# Mutating a nanobody against a DUF739 family protein

The starting design was a 122-residue nanobody, set against a mostly helical patch of a DUF739 family protein.

Target sequence: MVQDMEFNYAQLRGFIIEHFGNIRNFSKFLGIGTTAVYERLGNKVPFTQREIDKVANQAIDRPLTADEVSALFFTHKVRKTV

Starting nanobody: QVQLVESGGGLVQAGGSLRLSCAASGSGFRILEMGWYRQAPGKQRELVAVIFKDGYTLYADSVEGRSTISSDNAKNTVYLQLSSLKPEDTAVYYCNAEVQWLDDPDDEGDYWGQGTQVTVSS

Here is the predicted structure of the unmutated complex.
């Protein structure tokens, strides 16, 4: 169930605070509950393509670049084997 | 209702340290995130630090490396440790909490403390 590869959402969390102020406003923007946002940020459920597209095109007054989208949603965690 | 009670502000010498505390009083809610903001006279309020429900922390660039936010979820309390204080850290520091009411999860609220003054002298 849990995948080997997980995403680092540090940059997305900063983006949320900067442009939305809090998780509640971001959840309303995406049309999902705050619990659902935290499930995505914690790698329990992936962001959907529709959700990523909405952020990329509607979060600010311009489309995000491919590099910005990659930084927000596709930065990989460094996996450490113990 | 939720009330945020800040403490720990005061006058401190440059290079010194302070620990700010903010306790959320009341019952029937859960904290979604808590944070510290500050406002110097004539300036806009700015983020200092935020801690999310899952324990993740963010810091403003101006305090990164000199501050630590932490929480005691059993007490609904957030702490901000400030060190290596500079005169430009002089401001009123405000606690902020986003809460969700247990009886009505659609009833979410954003709450602010009255602020605590931090003054850093040279």
């Amino acid at each position: 169930m849990v995948q080997d590869m997980e995403f680092n959402y540090a940059q997305l969390r900063g983006f949320i605070i900067e442009h939305f102020g809090n998780i509640r406003n971001f959840s309303k923007f995406l049309g999902i509950g705050t619990t659902a946002v935290y499930e995505r940020l914690g790698n329990k459920v992936p962001f959907t393509q529709r959700e990523i597209d909405k952020v990329a095109n509607q979060a600010i007054d311009r489309p995000l670049t491919a590099d910005e989208v990659s930084a927000l949603f596709f930065t990989h965690k460094v996996r450490k084997t113990v | 209702q939720v009330q945020l009670v800040e403490s720990g502000g005061g006058l401190v010498q440059a290079g010194g340290s302070l620990r700010l505390s903010c306790a959320a009083s009341g019952s029937g809610f859960r904290i979604l995130e808590m944070g510290w903001y500050r406002q110097a006279p004539g300036k806009q309020r700015e983020l200092v630090a935020v801690i999310f429900k899952d324990g993740y922390t963010l810091y403003a660039d101006s305090v990164e490396g000199r501050s630590t936010i932490s929480s005691d979820n059993a007490k609904n309390t957030v702490y901000l440790q400030l060190s290596s204080l500079k005169p430009e850290d002089t401001a009123v520091y405000y606690c902020n909490a986003e809460v969700q009411w247990l009886d009505d999860p659609d009833d979410e609220g954003d709450y602010w403390g009255q602020g605590t003054q931090v003054t850093v002298s040279s």

Numbering runs sequentially along each chain, without an antibody scheme. All structures were predicted and every effect was judged from the modelled interface, with nothing measured in a lab.

The nanobody's CDR2 lay across target A10, R13, I17, I23 and Y38, with framework L47 also reaching target I17. CDR1 hydrogen-bonded to target I23 and Y38, while CDR3 met target R24 and T34. Each step was compared with the best design so far, called the reference.

## Step 1: F52W

Binder F52, in CDR2, sat among target R13, I17, I23 and Y38. Tryptophan was predicted to be deleterious. The variant could not be placed with confidence, perhaps because the site had little room for a larger ring.

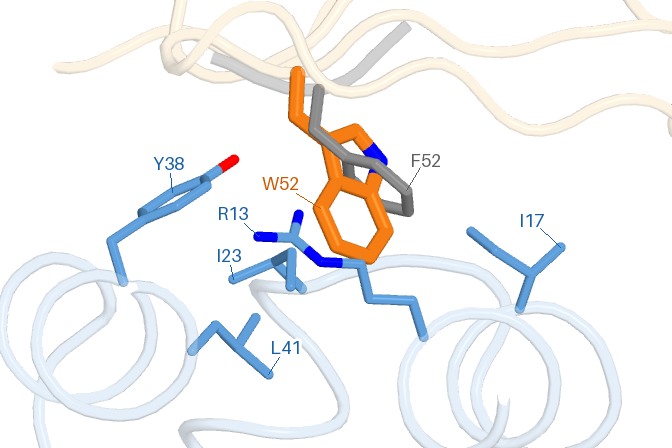
F52W beside target R13, I17, I23, Y38 and L41, with the old side chain gray, the new one orange and the target's residues blue. Each close-up shows one of several predicted models, with close polar atoms joined by dashes; only those that persist from model to model count as bonds in the text.

## Step 2: Y56R

Binder Y56, also in CDR2, rested against target A10 and R13. With arginine, the modelled interaction got much weaker. No reliable pose emerged; the mutation probably cost a flat packing surface while bringing positive charge near target R13.

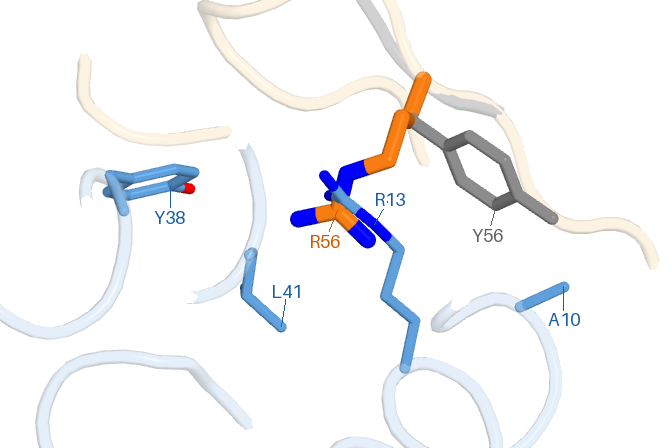
Y56R laid onto the earlier design's pose, with target A10, R13, Y38 and L41.

## Step 3: E33Q

In CDR1, binder E33 touched target N22 and I23 and hydrogen-bonded to the I23 backbone. The calculation favored glutamine, and this variant became the reference.

Q33 kept the I23 bond and the N22 contact and added a bond to the backbone of target G21. Elsewhere, binder P105 gained a backbone hydrogen bond with target R24. An amide can donate as well as accept hydrogen bonds, which a charged carboxylate cannot, and that probably suited this stretch of target backbone.

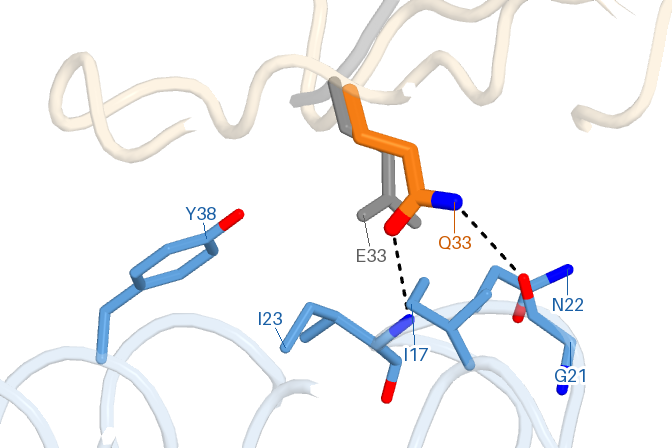
E33Q with target I17, G21, N22, I23 and Y38.

## Step 4: L58N

Binder L58 of CDR2 lay against target G14 and I17 in the reference. Predicted affinity was far lower with asparagine. The placement became uncertain, plausibly because a short polar group made a poor cover for this nonpolar helix face.

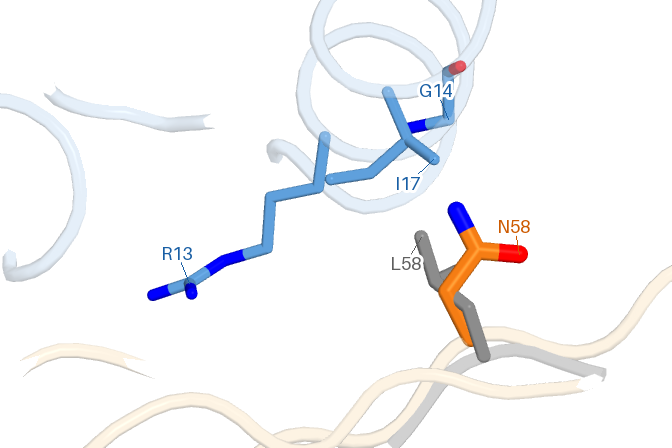
L58N with target R13, G14 and I17.

## Step 5: Y56L

Leucine was tried at binder Y56, the neighbor of target A10 and R13. It was strongly disfavored by the calculation, and no dependable complex resulted. Since leucine carries no charge, repulsion could not explain both Y56 results. The shared loss of the tyrosine ring was the likelier cause.

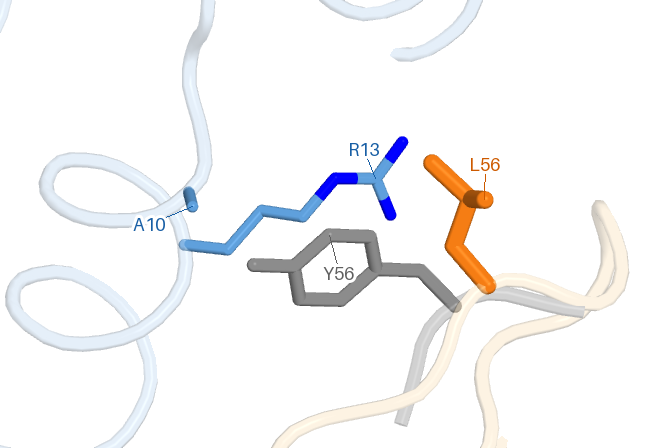
Y56L with target A10 and R13.

## Step 6: L32R

Binder L32, in CDR1, made a backbone hydrogen bond with target Y38. Arginine was predicted to be highly deleterious and left the binding mode unresolved. A backbone bond needs no particular side chain, so the trouble may have been fitting a long, charged one near target R24.

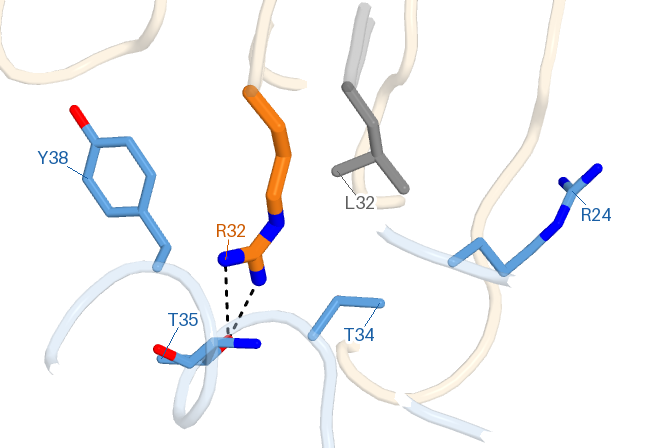
L32R with target R24, T34, T35 and Y38.

## Step 7: V50L and F52Y

Both CDR2 residues touched target I17, and binder F52 also met target R13, I23 and Y38. The pair made the modelled interaction far weaker, with no trustworthy pose. Each mutation added bulk beside target I17, so crowding was plausible, but neither could be singled out.

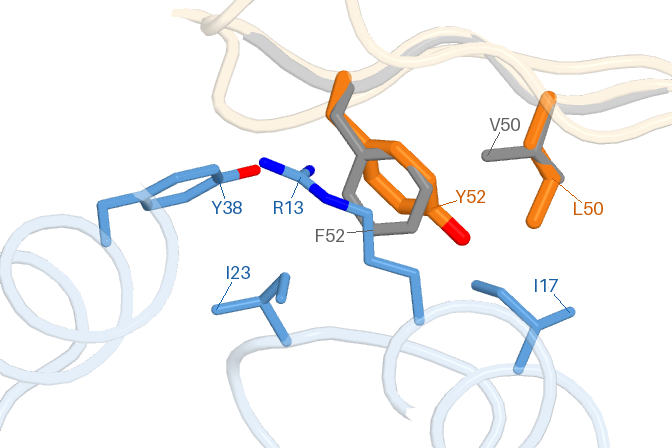
V50L and F52Y laid onto the earlier design's pose, with target R13, I17, I23 and Y38.

## Step 8: D54S and Y56D

Binder D54 formed a salt bridge with target R13 and leaned on target Y38, while binder Y56 covered target A10 and R13. Predicted affinity dropped sharply, and the variant could not be positioned reliably. A carboxylate at 56 apparently could not make up for removing both the original salt bridge and the ring, though their separate costs were unknown.

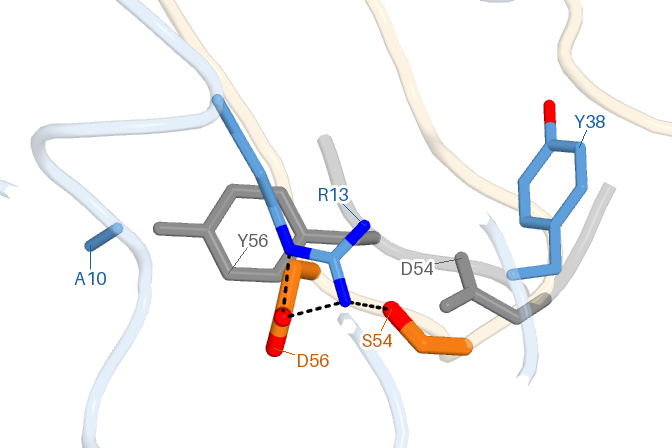
D54S and Y56D with target A10, R13 and Y38.

## Step 9: Q33W

Binder Q33 bonded to the backbone of target G21 and I23 and touched N22. The calculation went heavily against tryptophan, giving no convincing arrangement. A rigid indole probably could not reproduce the amide's hydrogen bonds in that space.

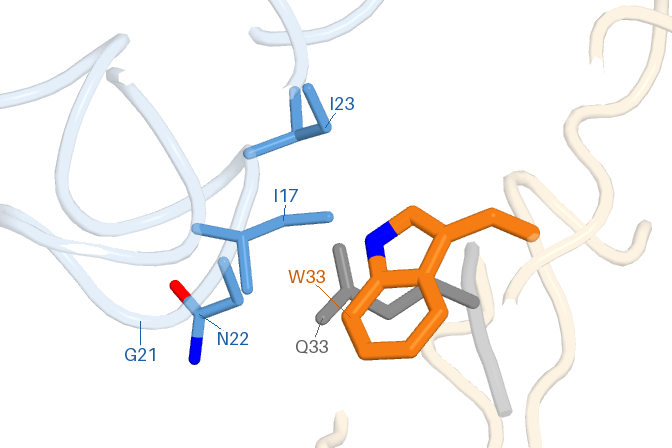
Q33W with target I17, G21, N22 and I23.

## Step 10: E98A

Binder E98, in CDR3, had started out salt-bridged to target R24. In the reference it simply lay against R24 and N22, hydrogen-bonding to the latter. Alanine was predicted to be strongly beneficial, and the variant became the new reference.

A98 retained only the contact with target N22. Fewer contacts did not explain the gain, but a long polar side chain may have been costly to bury or may have held CDR3 away from the target.

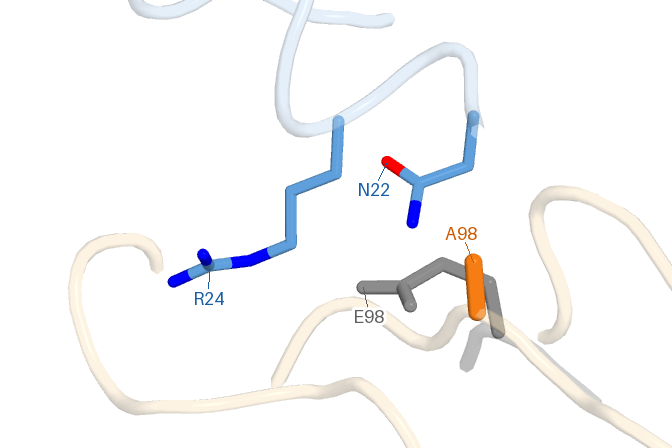
E98A with target N22 and R24.

## Step 11: R30Y and D106P

Binder R30, in CDR1, only grazed target T35, and binder D106, in CDR3, made a backbone hydrogen bond with target R24. Together the mutations strengthened the modelled interaction, and both were carried forward.

Y30 brushed target T34 and T35, and P106 lay just within reach of target R24. Such faint contacts left the gain unexplained. Proline may have stiffened the loop, but neither mutation was tried alone.

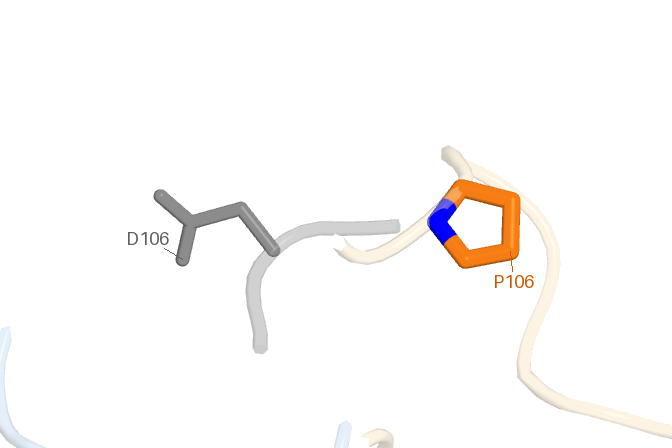
D106P with the old binder laid onto the new pose and no target residue close enough to draw.

## Step 12: L32V and F52Y

Binder L32 now rested on target R24 and T34 as well as bonding to Y38, and binder F52 still sat among target R13, I17, I23 and Y38. The combination was predicted to be very deleterious.

V32 lost target R24, while Y52 kept its neighbors and added a hydrogen bond to the target R13 backbone. Binder Y30 gained a bond to target T34 and binder V99 a backbone bond with target R24, but binder L47 left target I17 and binder Q100 lost its bond to T34. The interface seemed to have shifted, with new hydrogen bonds failing to repay the losses. Either mutation could have been responsible.

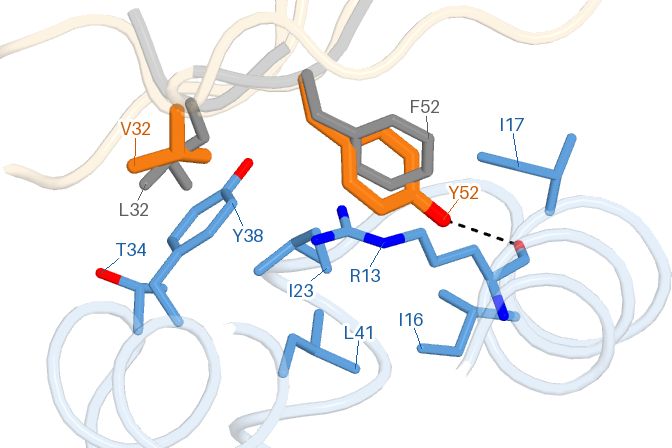
L32V and F52Y with target R13, I16, I17, I23, T34, Y38 and L41.

## Step 13: L32I

Isoleucine alone replaced binder L32, which contacted target R24, T34 and Y38. Predicted affinity was lower. I32 kept those contacts and also pressed against target I23 and Y38, so the contacts did not account for the decline. Branching next to the backbone, shared with valine, may have fitted the loop less well.

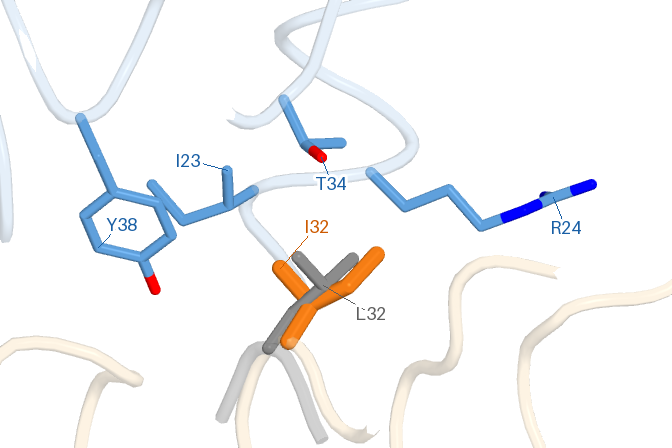
L32I with target I23, R24, T34 and Y38.

## Step 14: A98Q

Binder A98 touched only target N22. The modelled interaction got much weaker with glutamine. Q98 hydrogen-bonded to N22, as glutamate had, but binder Q100 lost its bond to target T34. Both longer residues fared worse than alanine, suggesting that size mattered here more than charge.

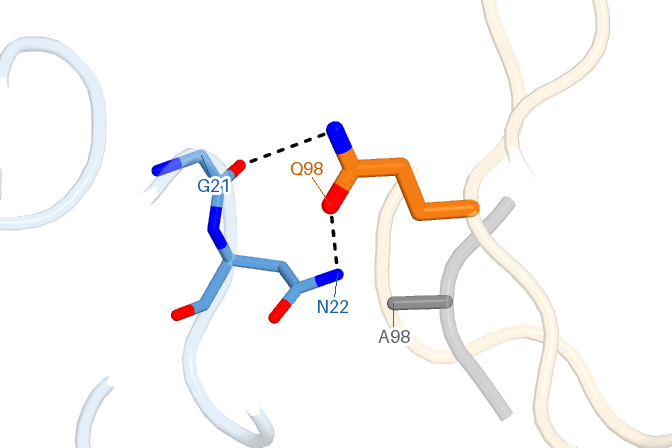
A98Q with target G21 and N22.

## Step 15: Q33W

Tryptophan was tried again in the updated reference, where binder Q33 still held the backbone of target G21 and I23 and touched N22. It was again strongly disfavored by the calculation, without a credible pose. The intervening mutations had apparently made this site no more accommodating.

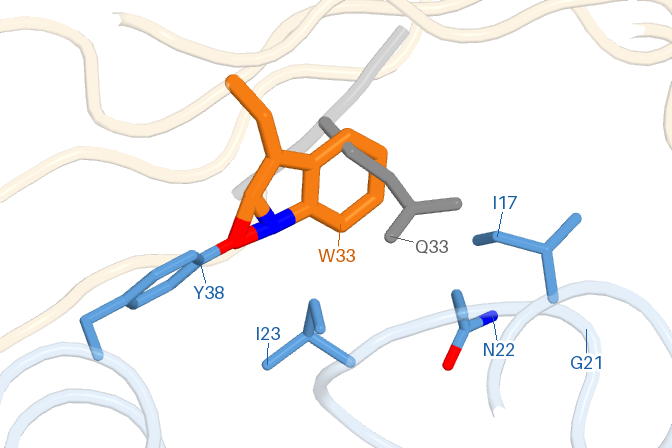
Q33W with target I17, G21, N22, I23 and Y38.

## Step 16: E108A

Binder E108, in CDR3, by now made only glancing contact with target R24. Alanine was predicted to be deleterious. A108 gained a backbone hydrogen bond with R24, while binder D107 lost its own. That exchange explained little, although the glutamate may have attracted the arginine from a distance.

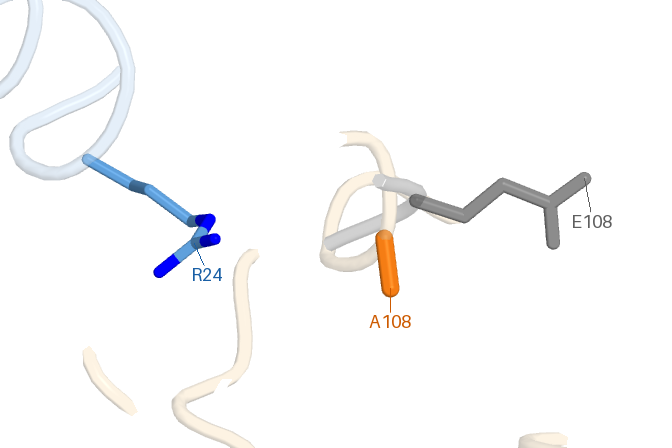
E108A with target R24.

## The final design

The best design came from step 11 and carried R30Y, E33Q, E98A and D106P. Its interface was modelled with confidence, and its predicted affinity was far higher than the starting design's.

Final nanobody: QVQLVESGGGLVQAGGSLRLSCAASGSGFYILQMGWYRQAPGKQRELVAVIFKDGYTLYADSVEGRSTISSDNAKNTVYLQLSSLKPEDTAVYYCNAAVQWLDDPPDEGDYWGQGTQVTVSS

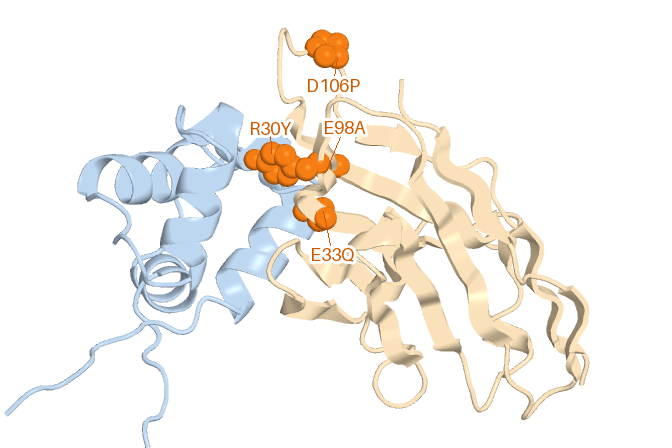
The final complex, with the target pale blue, the binder pale orange and the side chains that differ from the start as orange spheres.

## What this target wants from a binder

The predictions favored keeping CDR2 intact over the target's A10 to I17 helix face and Y38. That meant phenylalanine at binder 52, tyrosine at 56 and leucine at 58, with L47 and V50 against target I17. Binder D54 paired with target R13 and K53 bonded to target Y38, though neither was tested alone.

Around target G21 to R24, the calculation preferred glutamine at binder 33 to bond with the backbone, a small alanine at 98, and leucine at 32 over arginine or isoleucine. It also favored retaining binder E108 and adopting Y30 and P106 as a pair. Binder Q100 and D107 supplied hydrogen bonds to target T34 and R24.

The predictions argued against larger rings at binder 52, losing the ring at 56, asparagine at 58, tryptophan at 33 and long polar side chains at 98. An extra contact or hydrogen bond was no guarantee of a stronger modelled interaction.